Side-chain swaps in a minibinder against a SycD/LcrH chaperone

Target, a SycD/LcrH family type III secretion chaperone from Enterobacteriaceae: MDNENDVLMEDLLSKISEENREQFIEDLFESGATRKQLYGIPDSLMNGFYACAYEYYQKGEIDKAEHFFKFLMMYDFYNPDYAFGLAAVYQLKQDYKHALDIYAIAYALDDDNLRAIFEAGQCYMHLHNYSKARDSFEEVVAHEKDPELVKRAEVYLKALTKINDSDEDHNHVRNNK

Starting binder, 65 residues: MLDELEKEEIDLQEKLQELYKKLVKPSSDPDGDPDDTEKIADEIYDAIVELNKVEEEIYRAERRR

Computed backbone of the complex, before any changes:
Amino acid sequence: MDNENDVLMEDLLSKISEENREQFIEDLFESGATRKQLYGIPDSLMNGFYACAYEYYQKGEIDKAEHFFKFLMMYDFYNPDYAFGLAAVYQLKQDYKHALDIYAIAYALDDDNLRAIFEAGQCYMHLHNYSKARDSFEEVVAHEKDPELVKRAEVYLKALTKINDSDEDHNHVRNNK
Amino acid sequence: MLDELEKEEIDLQEKLQELYKKLVKPSSDPDGDPDDTEKIADEIYDAIVELNKVEEEIYRAERRR
């Protein structure tokens, strides 16, 4: 019980990401609704609020950006831009674990969005999970078409090579113990 | 308790739509008061904060079942 919110989040993700998730989404399509559609929220409102959220994020008004992106994502779960925006807010707040969960959703919704994988790599760097950070940046280098993002990922991979050399020396000492 | 939360949800959704209509309504008044626009934007933000709380409470209530 160290973290009731983490337990609740893991339970939600489990129910959503299993066969129940696909059935739940199919039930929504059979009923004809995301939340915005169910309550008649117009696309112009959603687009306007997205612009507001993005602007608040750019200005550093992080609490405002967070609330707008939460609304947007809850009311249109299928829009990867909303998920990406919420993850970026969590990353800026240094809540890298929640940022990683939401970047995974953004990537699941748009598997061409290797920017989400790049940002996940940065989050793994901050969490000192260098193995997963390497996996993330290698995925970007292998598949991303934007050469500027590839160059940025390669810089991280070079830095990670130096860390691995140091970690292997420490792991060798630990393994002798 | 869930019925009361869903009533609040609907009320806040309607409030948000009305506030947004006021915010984006074209004013042919070039001297329109920018303080009114900022007040409407603040009301929208407050309503979003409240609606997000209501949505979280609805989620928690549905999970208890």
């Amino acid at each position: 019980m160290d973290n009731e919110n983490d337990v609740l989040m893991e339970d939600l993700l489990s129910k959503i990401s299993e066969e129940n998730r696909e059935q739940f989404i199919e039930d929504l399509f059979e009923s004809g609704a995301t939340r915005k559609q169910l309550y008649g929220i117009p696309d112009s409102l959603m687009n306007g609020f997205y612009a507001c959220a993005y602007e608040y994020y750019q200005k550093g008004e992080i609490d405002k950006a967070e609330h707008f992106f939460k609304f947007l994502m809850m009311y249109d779960f299928y829009n990867p831009d909303y998920a990406f925006g919420l993850a970026a807010v969590y990353q800026l707040k240094q809540d890298y674990k929640h940022a990683l969960d939401i970047y995974a959703i953004a990537y699941a919704l748009d598997d061409d969005n290797l920017r989400a994988i790049f940002e996940a790599g940065q989050c793994y760097m901050h969490l000192h999970n260098y193995s997963k950070a390497r996996d993330s940046f290698e995925e970007v280098v292998a598949h991303e078409k934007d050469p500027e993002l590839v160059k940025r990922a390669e810089v991280y991979l070079k830095a990670l090579t130096k860390i691995n050399d140091s970690d292997e020396d420490h792991n060798h000492v630990r393994n002798n113990k | 308790m869930l019925d009361e939360l869903e009533k609040e949800e609907i009320d806040l959704q309607e409030k948000l739509q009305e506030l947004y209509k006021k915010l984006v309504k074209p004013s042919s008044d070039p001297d329109g008061d920018p303080d009114d626009t900022e007040k409407i934007a603040d009301e929208i933000y407050d309503a979003i904060v409240e609606l997000n709380k209501v949505e979280e409470e609805i989620y928690r209530a549905e999970r208890r079942r």

Two binder helices lay across a mostly helical site, where the target's Phe49, Phe68, Phe71 and Tyr75 formed an aromatic surface bordered by Arg35, Tyr39, Lys64 and His67. All structures and outcomes came from comparing computed models, and none was measured. Each variant was judged against the reference, the best design up to that point. Swaps always refer to the binder.

1. Glutamine 17 to histidine changed a first-helix residue that rested against target Pro42 and Leu45. The variant ranked far lower and could not be placed reliably on the target. A rigid ring may have fitted this edge less well than a flexible amide.

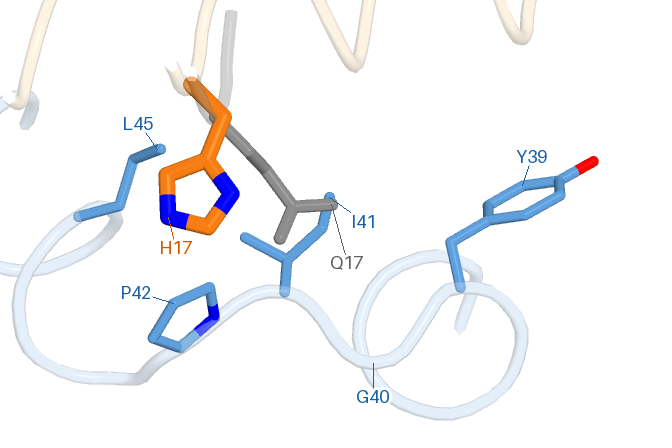
Glutamine 17 to histidine near target Pro42 and Leu45, with the old side chain gray, the new one orange and target residues blue. These views use one predicted model apiece and draw its polar contacts as dashes; the text counts only contacts that most of the models share.

2. Glutamate 55 to lysine reversed a charge in the second helix. Glu55 had formed a salt bridge with target Arg35, touched Met74 and hydrogen-bonded to Tyr75. Computed binding fell sharply. No dependable pose emerged, plausibly because lysine and Arg35 repelled each other.

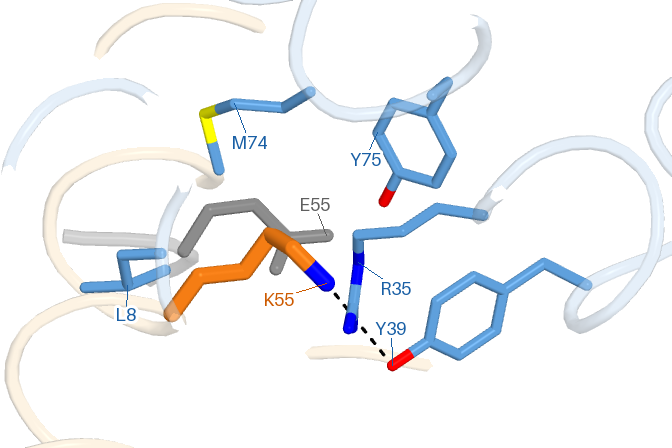
Glutamate 55 to lysine, with target Arg35, Met74 and Tyr75.

3. Tyrosine 20 to arginine replaced a first-helix ring that lay over target Ser44, Leu45, Gly48 and Phe49 and hydrogen-bonded to the Ser44 backbone. This variant ranked much lower, and its placement was uncertain. Glycine leaves room for a flat ring against a helix, a space that a charged, flexible chain probably filled poorly.

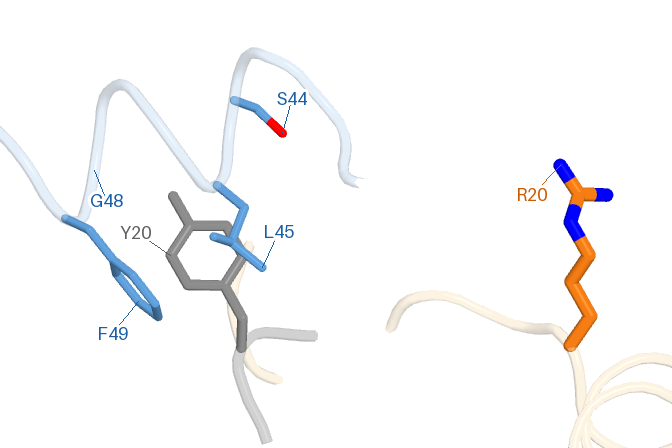
Tyrosine 20 to arginine, overlaid on the earlier design's pose, with target Ser44, Leu45, Gly48 and Phe49.

4. Tyrosine 59 to threonine shortened a residue late in the second helix that only grazed target Leu8. Computed binding went down. Threonine kept no consistent contact, although so faint a loss hardly explained the result; its weaker preference for helices may have contributed.

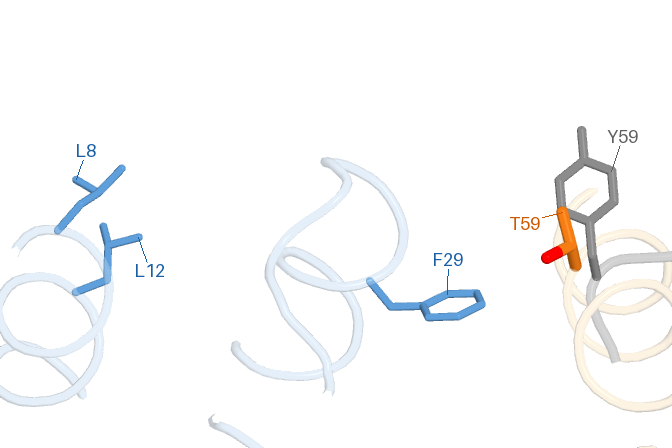
Tyrosine 59 to threonine, with target Leu8, Leu12 and Phe29.

5. Leucine 51 to threonine put a smaller, more polar side chain where leucine had met target Phe71 and Tyr75. The variant ranked higher and became the reference. Thr51 touched both rings, while binder Ile48 now reached Phe71 and binder Ile10 reached target Tyr39. The hydrogen bond from binder Glu9 moved from Tyr39 to Tyr75, which lost its bonds to binder Gln13 and Glu55. Less bulk may have let the helices settle differently against the rings.

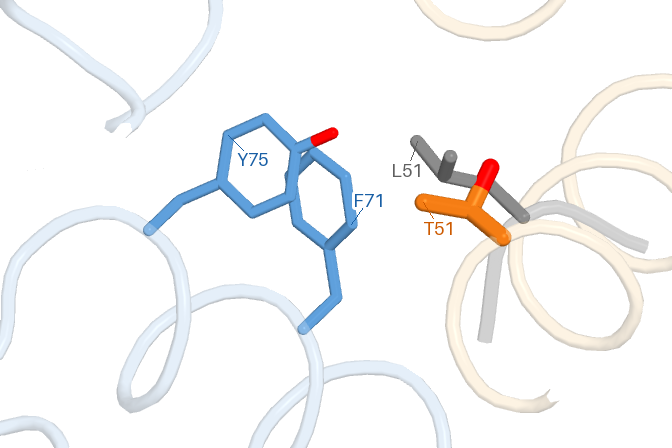
Leucine 51 to threonine, with target Phe71 and Tyr75.

6. Arginine 65 to methionine altered the binder's last residue, which had no lasting contact with the target. The rank was essentially unchanged, and the swap was not kept. Methionine also stayed clear of the interface.

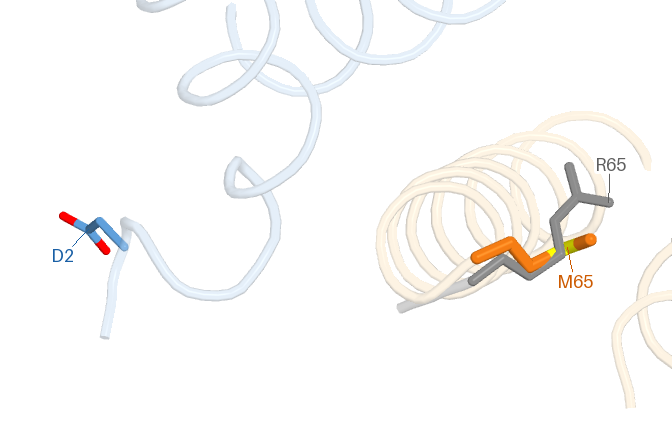
Arginine 65 to methionine, with target Asp2.

7. This variant combined isoleucine 10 to serine, tyrosine 20 to methionine, valine 49 to asparagine and threonine 51 to tyrosine. On the target, Ile10 had touched Tyr39, Tyr20 the patch around Gly48, Val49 His67, and Thr51 both Phe71 and Tyr75. Computed binding dropped steeply, leaving no trustworthy pose. Losing the ring at 20, crowding position 51 or adding polarity at 10 and 49 could each have contributed.

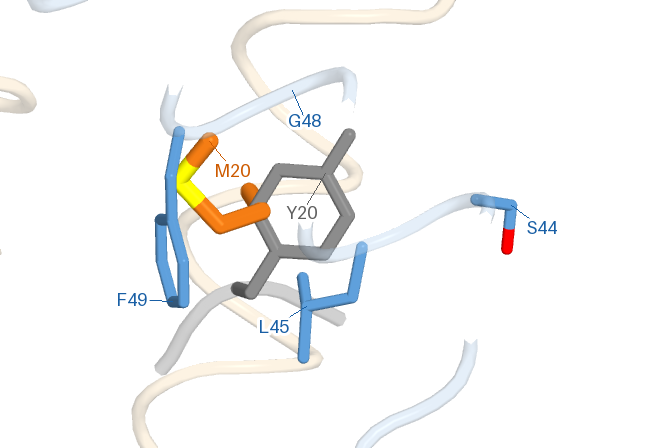
Tyrosine 20 to methionine, with target Ser44, Leu45, Gly48 and Phe49.

8. Glutamate 55 to valine removed the salt bridge with target Arg35 from a residue that also leaned on Tyr75. Computed binding rose sharply, making this the reference. Val55 nestled against target Arg35, Met74 and Tyr75. Binder Glu9 and Gln13 regained their hydrogen bonds to target Tyr39 and Tyr75, respectively, while binder Gln17 left target Ile41. Taken with the lysine result, this suggested a position that preferred a compact nonpolar group to either charge.

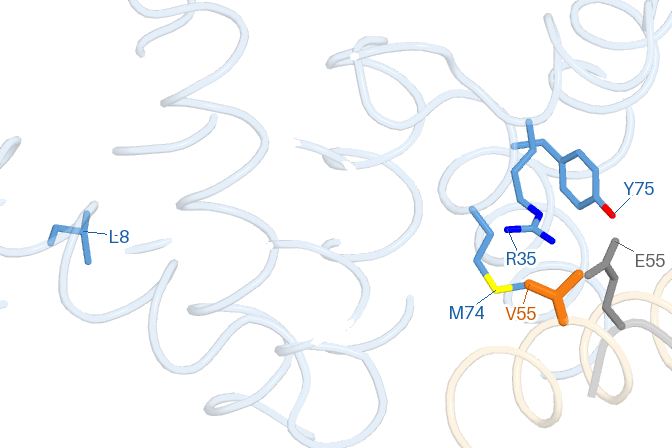
Glutamate 55 to valine, with target Arg35, Met74 and Tyr75.

9. Glutamate 6 to lysine, leucine 16 to asparagine, isoleucine 58 to proline and tyrosine 59 to alanine came together. Glu6 and Ile58 had brushed target Tyr39 and Arg35, respectively; Leu16 had sat against target Phe49 and Phe71, and Tyr59 by then against Met74. The variant ranked far lower. Lys6 met Tyr39, but Asn16 retained only Phe49, positions 58 and 59 lost touch, and binder Tyr20 no longer rested on target Ser44. Binder Gln13 and Gln17 gained contacts nearby. An amide among aromatic rings and a proline within a helix were plausible causes, though neither was isolated.

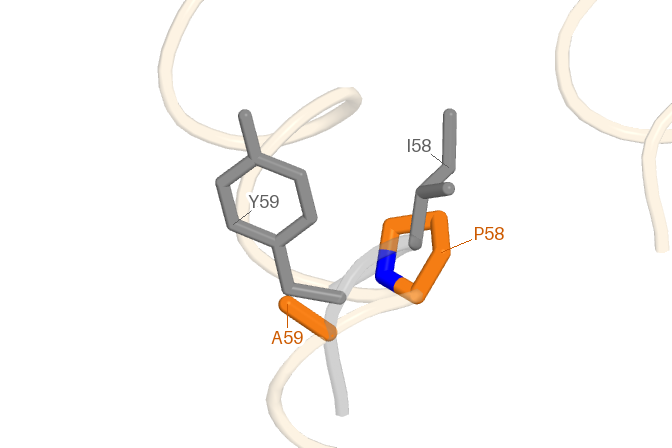
Tyrosine 59 to alanine and isoleucine 58 to proline, with the old binder overlaid on the new pose and no target residue near enough to draw.

10. Glutamate 6 to glutamine neutralized a first-helix residue that just reached target Tyr39. Computed binding held level, and the reference stood. Glutamine made the same marginal contact, so this charge appeared to matter little.

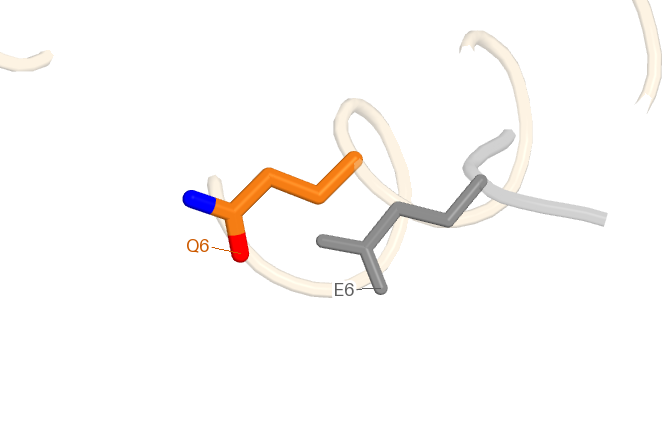
Glutamate 6 to glutamine, with no target residue within drawing range.

11. Isoleucine 10 to leucine reshaped a first-helix side chain lying against target Tyr39. The variant ranked about equal and was set aside. Leucine preserved the contact, suggesting that either branching pattern could cover the ring.

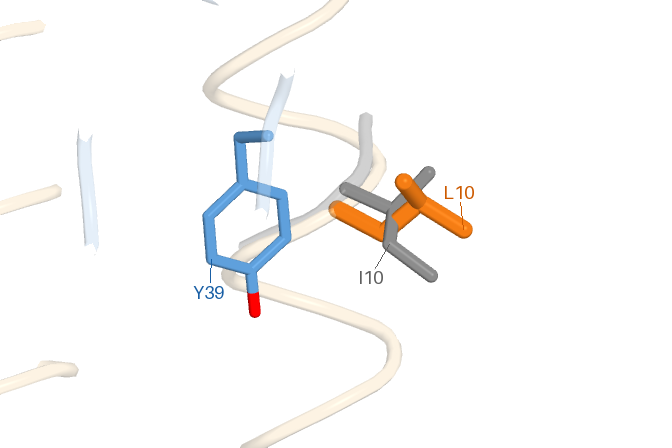
Isoleucine 10 to leucine, with target Tyr39.

12. The swaps here were glutamine 13 to leucine, glutamate 14 to glutamine, alanine 41 to leucine and tyrosine 45 to aspartate. Gln13 had touched target Tyr39 and hydrogen-bonded to Tyr75, while Glu14 and Ala41 had no regular partners. Tyr45 had lain against target Lys64, His67 and Phe68, hydrogen-bonding to His67. Computed binding went up, and all four swaps entered the reference. Leu13 fitted among target Tyr39, Ile41, Phe71 and Tyr75, Gln14 remained free, and Leu41 skimmed target Cys52 and Tyr56. Asp45 kept the His67 bond and the contacts with Lys64 and Phe68, and binder Asp42 gained a salt bridge to Lys64. Broader nonpolar contact and better charge pairing may both have helped, but no single swap could be credited.

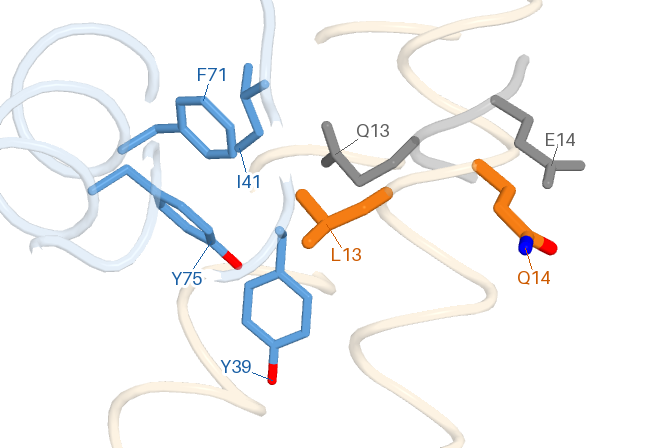
Glutamine 13 to leucine and glutamate 14 to glutamine, with target Tyr39, Ile41, Phe71 and Tyr75.

13. Glutamate 9 to lysine reversed a first-helix charge that paired with target Arg35 and hydrogen-bonded to Tyr39 and Tyr75. The rank fell a long way. Lys9 held on to Tyr39 alone, and contacts shifted as far away as binder Asp45, which left target Lys64 and Phe68. Repulsion in place of attraction at Arg35 was the likely cause.

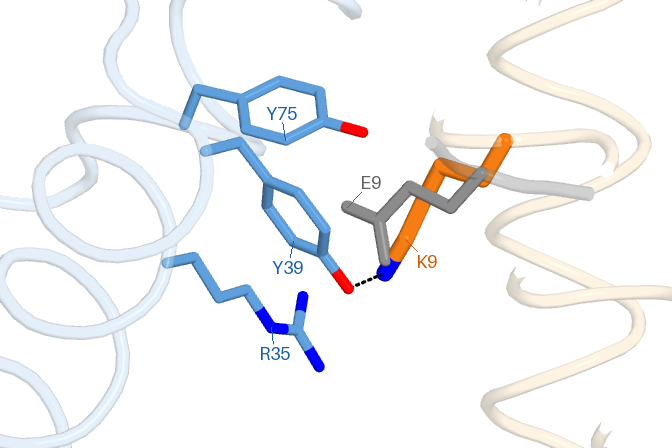
Glutamate 9 to lysine, with target Arg35, Tyr39 and Tyr75.

14. Asparagine 52 to leucine replaced a second-helix amide that hydrogen-bonded to the backbone of target His67 and touched Phe71 and Met74. Computed binding barely moved, so asparagine stayed. Leucine met target Lys70 and Met74, and binder Asp45 shifted from target Lys64 toward His67. Nonpolar contact may have offset the lost hydrogen bond.

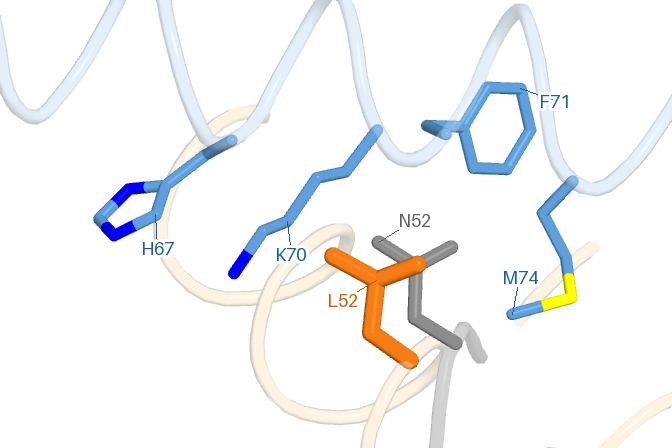
Asparagine 52 to leucine, with target His67, Lys70, Phe71 and Met74.

15. Valine 49 to isoleucine enlarged a second-helix residue beside target His67. The variant ranked level with the reference and was not retained. Isoleucine found no further partner, so its extra carbon apparently added little.

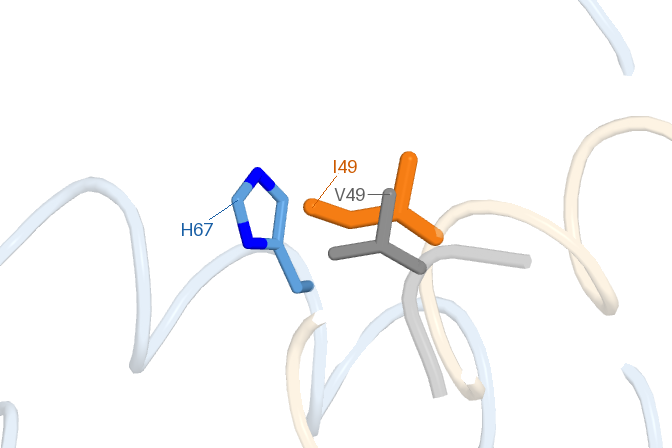
Valine 49 to isoleucine, with target His67.

The best design overall was variant 12. It carried Leu13, Gln14, Leu41, Asp45, Thr51 and Val55, ranked far higher than the start and had a confidently predicted interface.

Final binder: MLDELEKEEIDLLQKLQELYKKLVKPSSDPDGDPDDTEKILDEIDDAIVETNKVVEEIYRAERRR

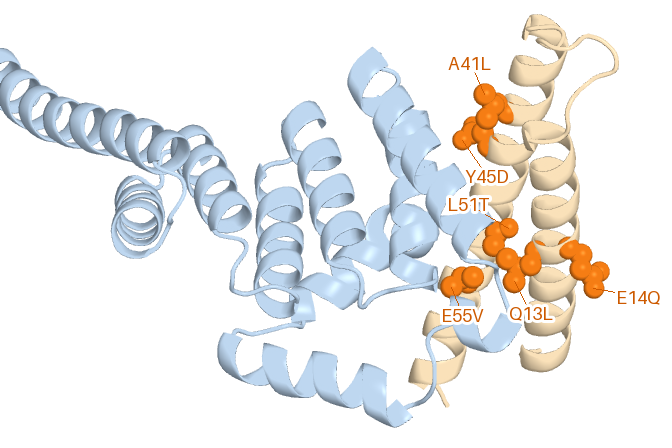
The final complex, with the target pale blue, the binder pale orange and side chains that differ from the start as orange spheres.

The predictions favored nonpolar cover for the target's aromatic surface, supplied by binder Leu13, Leu16, Ile44 and Ile48, although none was tested alone. They also favored compact side chains near target Tyr75: threonine at binder position 51 and, most clearly, valine at 55. At the edges, they supported glutamate at binder position 9 facing target Arg35, tyrosine at 20 over target Gly48, glutamine at 17 and tyrosine at 59. Aspartates at binder positions 42 and 45 appeared compatible with target Lys64 and His67, and positions 6, 10, 49, 52 and 65 tolerated the single swaps tried. The changes to avoid, by these predictions, were lysine at binder positions 9 or 55 beside target Arg35, histidine at 17, threonine at 59 and loss of the ring at 20.